# Designing an antibody against the PNT domain of ETS homologous factor

How does an antibody grip a surface where aromatic rings lie among acids, amides and a lysine? Covering a ring frees it from water, but covering a polar group costs energy unless a new partner takes the water's place. That is the problem posed by the helices and loops of our target, the PNT domain of ETS homologous factor from Pan paniscus.

The target sequence: STCNVSSGFFGGQWHEIHPQYWTKYQVWEWLQHLLDTNQLDASCIPFQEFDINGEHLCSMSLQEFTRAAGTAGQLLYSNLQHLKWNG

The starting antibody Fv: VH: EVQLVQSGAEVKKPGESLKISCKGSGYTSILNIIGWVRQMPGKGLEWMGDIFVDISSTTYSEKFKVQVTISADKSISTAYLQWSSLKASDTAMYYCARLSLRINGQSVPVFAYWGQGTLVTVSS VL: DIVMTQTPLSLSVTPGQPASISCRSSQSLLAPDGDNYLHWYLQKPGQSPQLLIYKASNRLSGVPDRFSGSGSGTDFTLKISRVEAEDVGVYYCSQHTESSSTFGQGTKVEIK

The two are predicted to dock like this:
Amino acid sequence: STCNVSSGFFGGQWHEIHPQYWTKYQVWEWLQHLLDTNQLDASCIPFQEFDINGEHLCSMSLQEFTRAAGTAGQLLYSNLQHLKWNG
Amino acid sequence: EVQLVQSGAEVKKPGESLKISCKGSGYTSILNIIGWVRQMPGKGLEWMGDIFVDISSTTYSEKFKVQVTISADKSISTAYLQWSSLKASDTAMYYCARLSLRINGQSVPVFAYWGQGTLVTVSS
Amino acid sequence: DIVMTQTPLSLSVTPGQPASISCRSSQSLLAPDGDNYLHWYLQKPGQSPQLLIYKASNRLSGVPDRFSGSGSGTDFTLKISRVEAEDVGVYYCSQHTESSSTFGQGTKVEIK
């Protein structure tokens, strides 16, 4: 085929990988982790707004997180910034 | 324990519609991602697509994206594979499988749990 | 899509003898975490596929230690040190990315 399809990102343990390399599955696992560790109901984080990979996730501003996730947006943004700078 | 139970075998005629199901149970997390895999008689395994059940987010094989619809009903933890108009070439075994193996609190994206298969026979 | 190529496509093995199956991918399966995301499945006659080896070399719990996986990047091998009657079936290598999944053609293992 002459049509190039982008290489898919392979799964891996999300906390061992810089967020910019996460697949969408790892983005979803990170969201699940935040629900679990903050003892939050699944409705508190809108997974449907994060059908994206890590590269896209890391490009989002605080305003974009707030638009996507409402009150949970600050939690997501601040946790992601911590992972981006410490990992 | 994780279990995937598929709907029963189907005998259909060309042109008929069909929707088969895969009901999951035993999950400990929200990440309920189900893949569909076709196996034609005497042939190997072919991935058709995945669905994240909780948000109905689908990814299709390029080969199958115009041939089938993958959907889900999260309220009953069920994924579906659907044809609007069956062809004789759709005769095959169809497996669902869960795309996740949890090891030490982390997930590996691999088909760790498989349904029993649904045999679909399409003939005049 | 990543093309997965298995060789041989068929093996006839004397009981107790070793078997070796090769899987080559068209792209590297080495992930940023240093692991290779190549998996091996067995489909026994009349049964659903079952996972044997995940991430190239990790045996799933309950899989006999006569099964071993190795390899890195684009070249992978599944070895059975002593083939038994219960090992008959079709072996598939596979990968799964966020955009697609592919299986090798399968290697049918039979006892002669």

Every structure here, and the effect of every substitution, is computed rather than measured. Each round alters the incumbent, our best design so far. Antibody residues are marked heavy or light, and all others belong to the target. Numbering runs sequentially along each chain and follows no antibody convention.

1. What's the verdict on heavy L31Y + heavy R102Y + light T97Y? Unfavourable, with weaker predicted binding. Tyrosine, common in antibody interfaces, enters CDR-H1, CDR-H3 and CDR-L3 at once. Neither the starting design nor this variant can be placed reliably on the target, so we have no contacts to explain the drop.

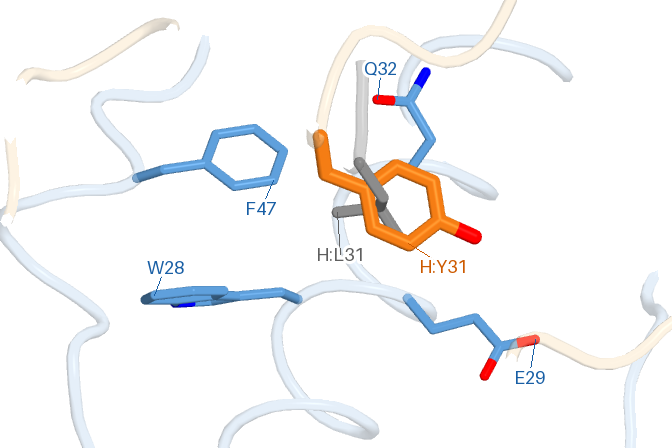
Heavy L31Y near target W28, E29, Q32 and F47, with the old side chain gray, the new one orange and target residues blue. The close-ups each come from a single predicted structure, whose polar contacts are dashed; the description keeps to bonds found in a majority of the models.

2. Can you tell me whether heavy F52N + heavy Q106S + light T97N gains or loses affinity? Neither; predicted affinity is about unchanged. A defined pose does appear, with heavy N52 against W28, heavy S106 against G12 and Q13, and light N97 grazing Y25. These contacts bring no clear advantage, and we keep the starting design.

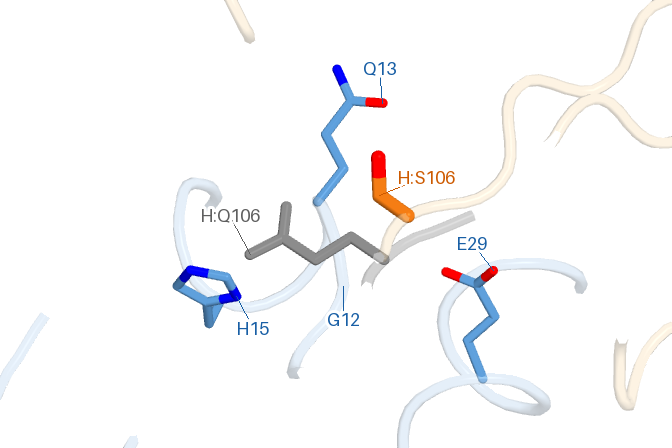
Heavy Q106S with target G12, Q13, H15 and E29.

3. Up, down, or flat: binding after light H96Y + light T97F? Down, by prediction. Neighbouring CDR-L3 positions receive bulky rings, but with no trustworthy pose before or after, the cause stays open.

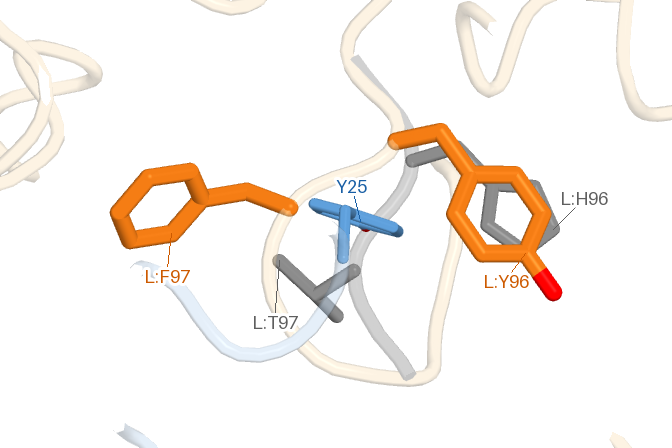
Light H96Y + light T97F near target Y25, with the old binder laid onto the new pose.

4. What's the verdict on heavy S57K? Unfavourable: modelled binding weakens. A small hydroxyl side chain in CDR-H2 becomes long and positively charged. The antibody still finds no settled position, so we cannot blame any particular contact.

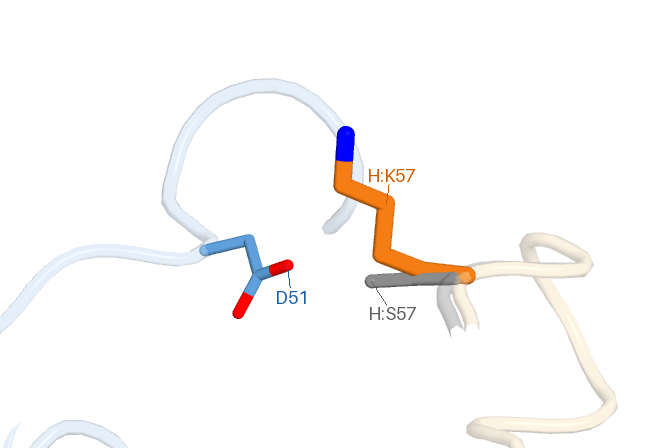
Heavy S57K near target D51, with the old binder laid onto the new pose.

5. Does heavy I30N + light T97A gain or lose affinity? It gains slightly in predicted affinity and becomes the incumbent. The complex now has a definite arrangement, in which heavy N30 of CDR-H1 rests on Q32 and the little methyl of light A97 meets G8. Since the substitutions arrive together, we cannot say which helps.

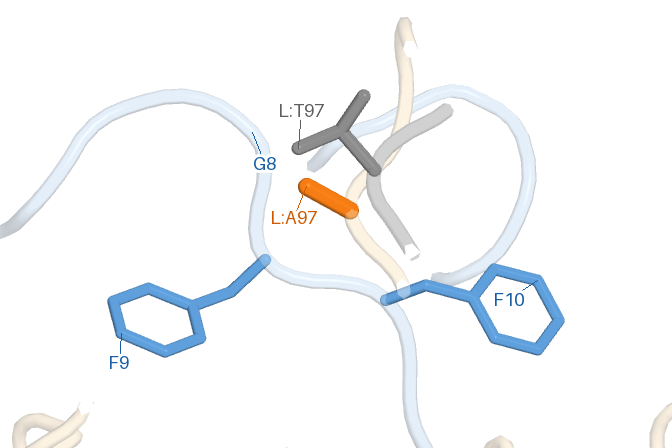
Light T97A with target G8, F9 and F10.

6. Up, down, or flat after light L29Y + light P32G + light E98Y? Roughly flat, the prediction says, so the incumbent stays. In CDR-L1, light 29 loses a faint touch on F9, and light 32 leaves V5 to brush Q13 and I17. Light E98 has hydrogen bonds to the backbone of G8 and K24, whereas light Y98 bonds to Q13 and Q26. The pose shifts, heavy R102 pairs with D36, and heavy L31 leaves E29 and Q32. Gains and losses appear to cancel.

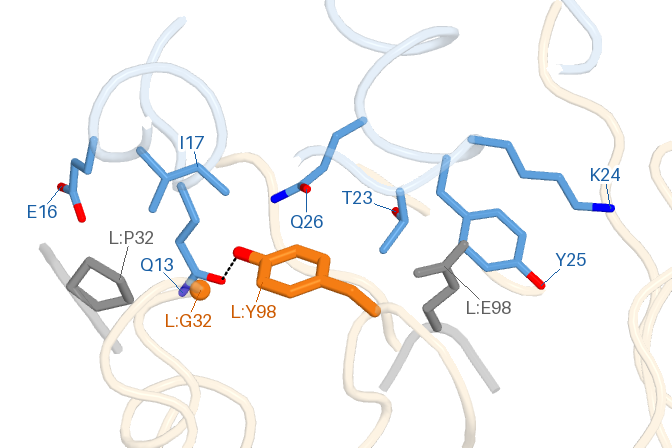
Light E98Y + light P32G among target Q13, I17, T23, K24, Y25 and Q26.

7. What's the verdict on heavy D54Y + light A97N + light S99D? Favourable: predicted binding improves, and all three carry forward. Heavy D54 has no lasting partner, but heavy Y54 lies against F47 in a shifted pose. Light 97 trades G8 for a glancing contact with Y25, while light 99 holds no steady contact either way. A ring should suit phenylalanine better than a carboxylate does, though this round cannot separate that effect from the light chain changes.

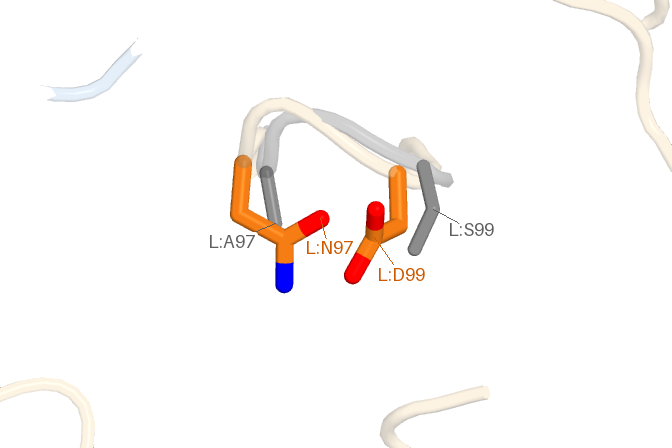
Light A97N + light S99D, with the old binder laid onto the new pose and no target residue near enough to draw.

8. Does heavy F52N + heavy Y54K + light S100T gain or lose affinity? It loses a great deal of predicted affinity. In the incumbent, heavy F52 covers W28 and F47, heavy Y54 adds to the cover on F47, and light S100 has no stable contact. The variant no longer docks convincingly, plausibly because two polar side chains are poor replacements for rings on an aromatic patch. Heavy F52N also features in the neutral second round, but there it has no established interface to disrupt.

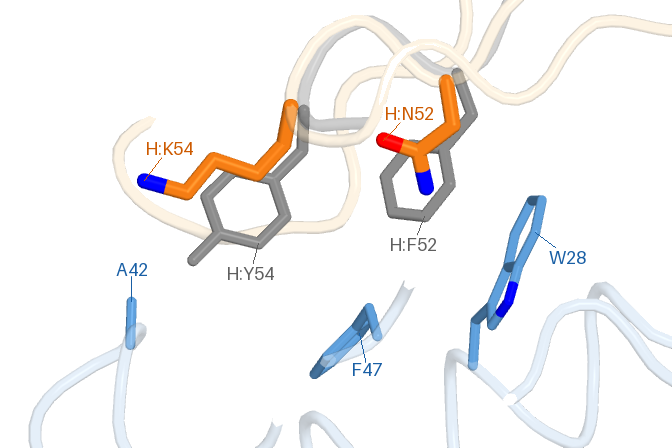
Heavy F52N + heavy Y54K with target W28, A42 and F47.

9. Up, down, or flat: binding after heavy F52P? Down, as computed. Proline still touches W28 but misses F47, and heavy Y54 loses F47 too. Heavy N30 picks up that ring and heavy Q106 reaches Q13, apparently without making good the loss. Proline's constrained backbone may also alter the loop.

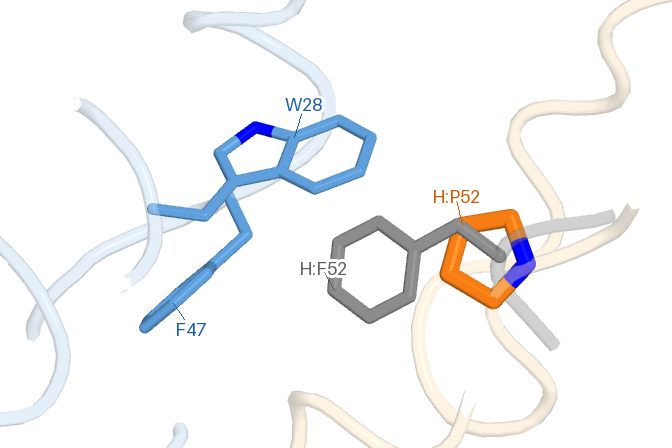
Heavy F52P beside target W28 and F47.

10. What's the verdict on heavy N30I? Strongly favourable: predicted binding improves greatly, giving us a new incumbent. Asparagine only skims Q32, L35, A42 and F47, whereas isoleucine packs against Q32, A42 and F47. A branched hydrocarbon probably suits this largely nonpolar corner because it has no amide to strip of water. Elsewhere, heavy R102 settles against E29, heavy S107 moves its hydrogen bond from E29 to Q26, and light Y37 lets go of Q13. Notice that we have restored the starting residue: a substitution accepted in company, as in round 5, deserves a test of its own.

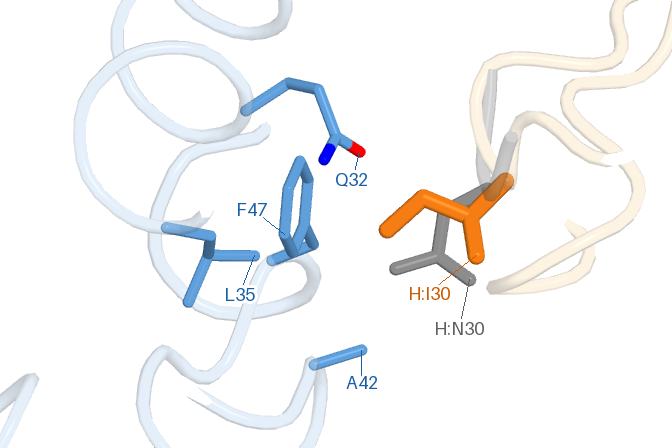
Heavy N30I with target Q32, L35, A42 and F47.

11. Can you tell me whether heavy R102K gains or loses affinity? It loses heavily in the prediction. This CDR-H3 arginine forms salt bridges with both E16 and E29 and lies against W14. Lysine keeps the charge but none of those contacts, bonding instead to the backbone of F9. We can infer that shape matters here, since arginine's broad, flat guanidinium can span two acids beside a ring in a way that a single amine cannot easily copy.

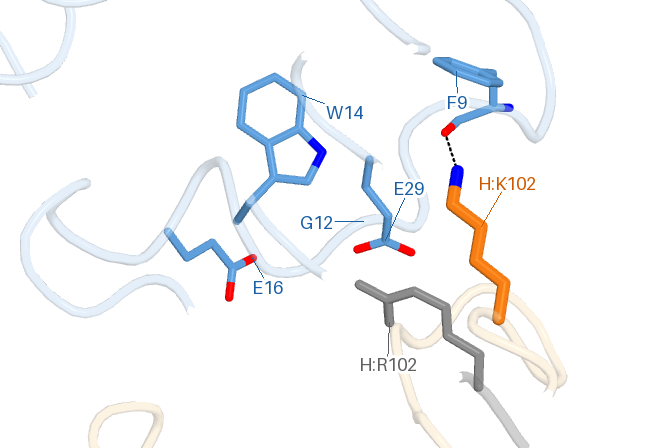
Heavy R102K among target F9, W14, E16 and E29.

12. Up, down, or flat after heavy F52Q + heavy Y54K? Far down, by prediction. The rings that cover W28 and F47 give way to an amide and an amine, and no reliable pose remains. This echoes round 8 with the light chain untouched, strengthening the case for the aromatic pair without dividing the responsibility between its members.

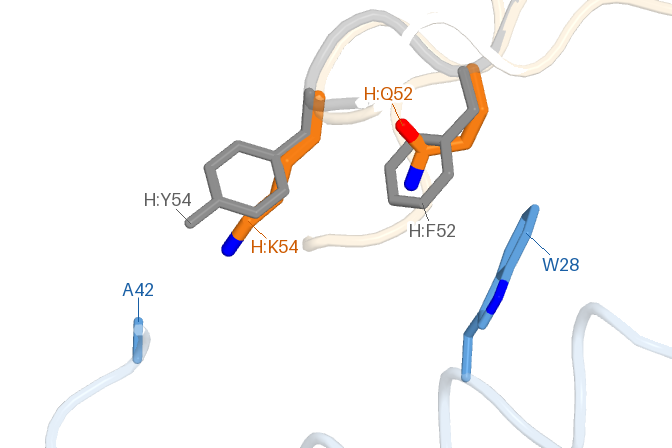
Heavy F52Q + heavy Y54K near target W28 and A42, with the old binder laid onto the new pose.

13. What's the verdict on heavy F52W + heavy Y54F + heavy S107E? Unfavourable, with much weaker predicted binding. Both new rings retain their predecessors' partners. Heavy E107 keeps the hydrogen bond to Q26 and adds others to Q13 and W14. Yet heavy T59 loses its bond to K24, heavy R102 its packing on E29, and light P32 its contact with Y21. Perhaps the larger side chains unseat the rest of the interface, but no single substitution is isolated.

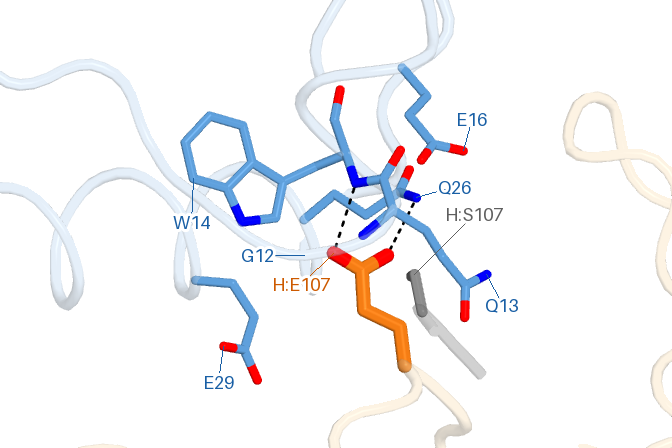
Heavy S107E among target Q13, W14, E16, Q26 and E29.

14. Does heavy L31Q + heavy I33F + light H96F gain or lose affinity? Its expected affinity falls sharply. In the incumbent, heavy L31 lies across W28, E29 and Q32, heavy I33 meets W28, and light H96 both touches and hydrogen bonds to Y25. The variant has no dependable placement. Added polarity, added bulk and the removal of a hydrogen bonding group are all possible causes.

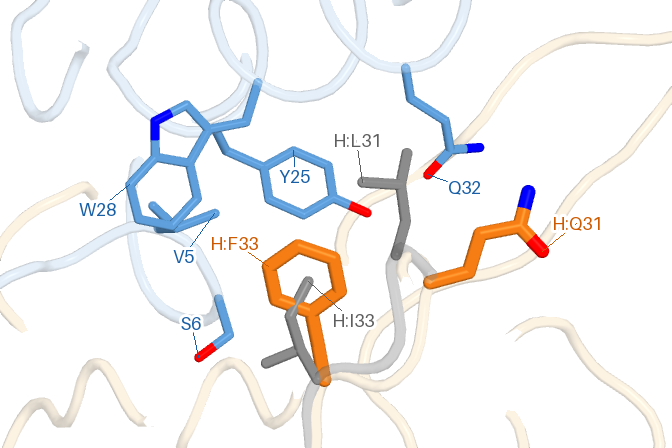
Heavy L31Q + heavy I33F near target Y25, W28 and Q32, with the old binder laid onto the new pose.

15. Up, down, or flat: binding after heavy F52Y? Far down in the model. We add only a hydroxyl, and the ring still meets W28 and F47. Although some new contacts form, CDR-H3 loses packing, with heavy L101 leaving Y25 and E29 and heavy R102 no longer lying against E29. The hydroxyl may be awkward to accommodate, but the contacts do not fully explain why it costs more than proline.

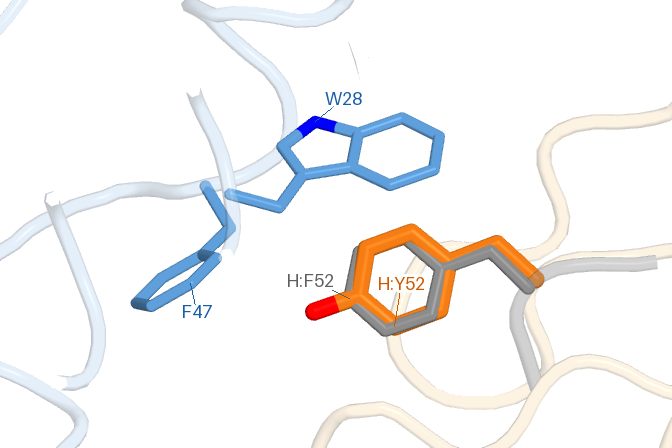
Heavy F52Y beside target W28 and F47.

16. What's the verdict on heavy F52L + heavy G105H? Unfavourable: computed binding is far weaker. Leucine, like proline, keeps W28 and loses F47. Heavy G105 just brushes E16, and histidine there finds no steady partner. The bond from heavy S107 to Q26 also goes. Being nonpolar may not suffice at heavy 52, though replacing a flexible loop glycine could contribute as well.

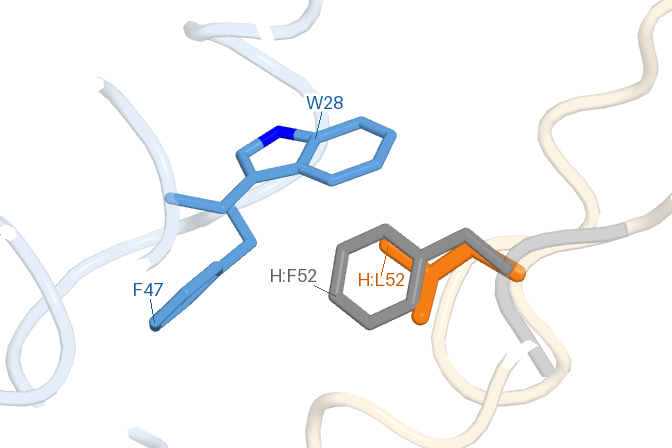
Heavy F52L beside target W28 and F47.

17. Does heavy I30R + heavy L31F + heavy R102H gain or lose affinity? It loses by a wide predicted margin. Heavy R30 exchanges isoleucine's packing for a hydrogen bond to Q32, and heavy H102 sits at S7 with neither salt bridge. Heavy F31 extends its reach to G8, F9 and F47, but the pose shifts, taking heavy I33 off W28 and heavy F52 off F47. One residue's wider footprint seems a poor return for so much disruption.

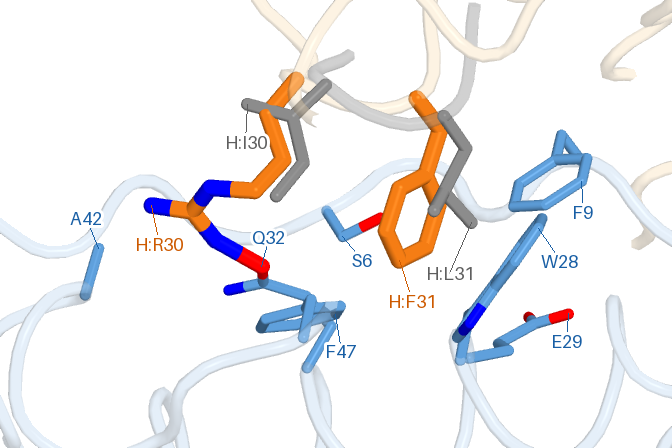
Heavy I30R + heavy L31F among target F9, W28, E29, Q32, A42 and F47.

18. Up, down, or flat after heavy I33F + heavy I55L + heavy S57D? Steeply down, as modelled. Heavy F33 keeps W28 and adds Y25, while heavy L55 preserves the contacts with F47 and Q48. Heavy S57, however, hydrogen bonds to D51, and aspartate there puts two negative charges close together. Repulsion is a reasonable suspect, though the other substitutions may share the blame as heavy Y54 leaves F47, heavy T59 leaves K24 and heavy L101 leaves Y25.

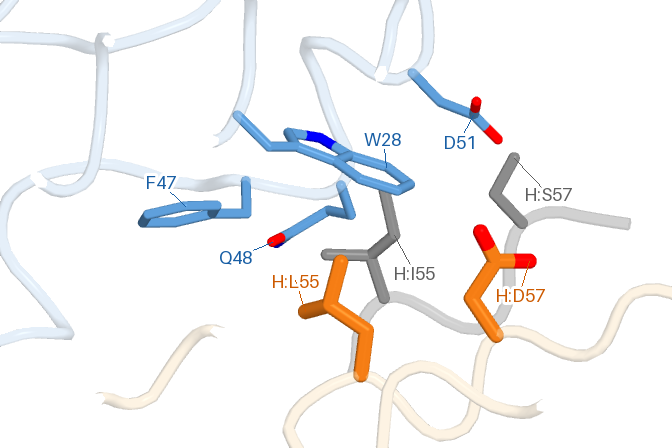
Heavy I55L + heavy S57D with target W28, F47, Q48 and D51.

19. What's the verdict on heavy L31M? Unfavourable, with weaker predicted binding. Methionine holds W28 and E29 but drops Q32. Heavy Q106 and heavy S107 gain contacts, while heavy L101 and heavy R102 lose the same packing as in round 15. Leucine's branched shape may brace this region better than a flexible, unbranched chain.

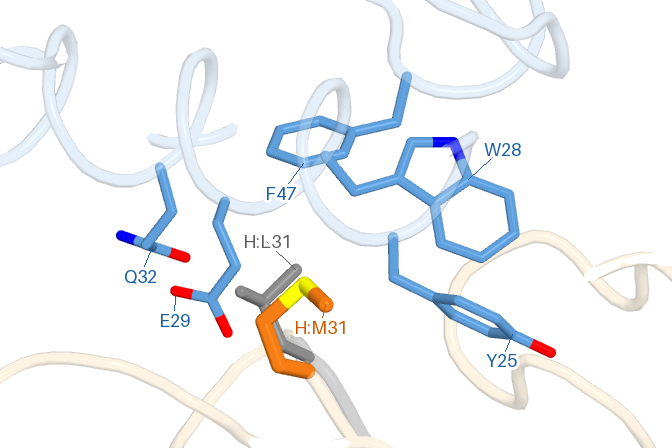
Heavy L31M among target Y25, W28, E29, Q32 and F47.

The best design is therefore the incumbent from round 10, predicted to bind far better than the start and with a confidently modelled interface. Its net substitutions are heavy D54Y + light T97N + light S99D.

The final sequence: VH: EVQLVQSGAEVKKPGESLKISCKGSGYTSILNIIGWVRQMPGKGLEWMGDIFVYISSTTYSEKFKVQVTISADKSISTAYLQWSSLKASDTAMYYCARLSLRINGQSVPVFAYWGQGTLVTVSS VL: DIVMTQTPLSLSVTPGQPASISCRSSQSLLAPDGDNYLHWYLQKPGQSPQLLIYKASNRLSGVPDRFSGSGSGTDFTLKISRVEAEDVGVYYCSQHNEDSSTFGQGTKVEIK

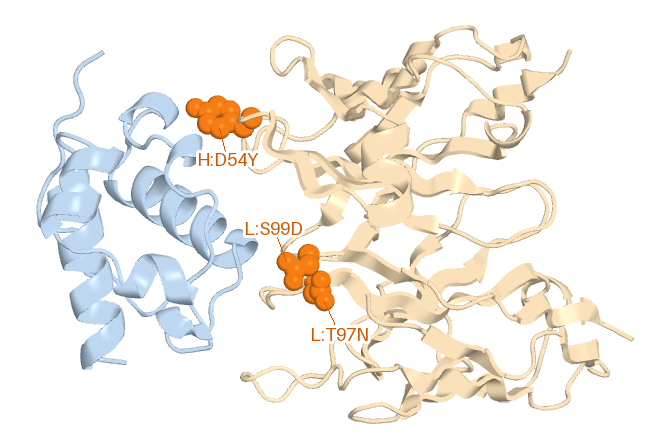
The whole final complex, with the target pale blue, the binder pale orange and side chains that differ from the start as orange spheres.

So what does this target want? Around W28 and F47, the predictions favour closely fitted nonpolar side chains. Single substitutions support isoleucine at heavy 30, leucine at heavy 31 and phenylalanine at heavy 52, where one ring reaches both target aromatics. Heavy I33, heavy Y54 and heavy I55 complete the patch, though they are only ever changed in combinations.

Beside that patch, the predictions favour arginine at heavy 102, bridging E16 and E29 next to W14. Small hydroxyl side chains supply hydrogen bonds: heavy S57 to D51, heavy T59 to K24 and heavy S107 to Q26. Heavy L99, heavy L101, heavy P109 and light H96 surround Y25, while light P32 meets Y21 and light E98 meets T23 and K24. The individual worth of these supporting contacts remains untested.

The predictions argue against polar replacements over the aromatic patch, even one extra hydroxyl on heavy F52, lysine as a stand-in for heavy R102, and probably an acid facing D51. They favour keeping the aromatic patch covered and CDR-H3 seated at the same time, since new contacts elsewhere repeatedly fail to make up for losing either.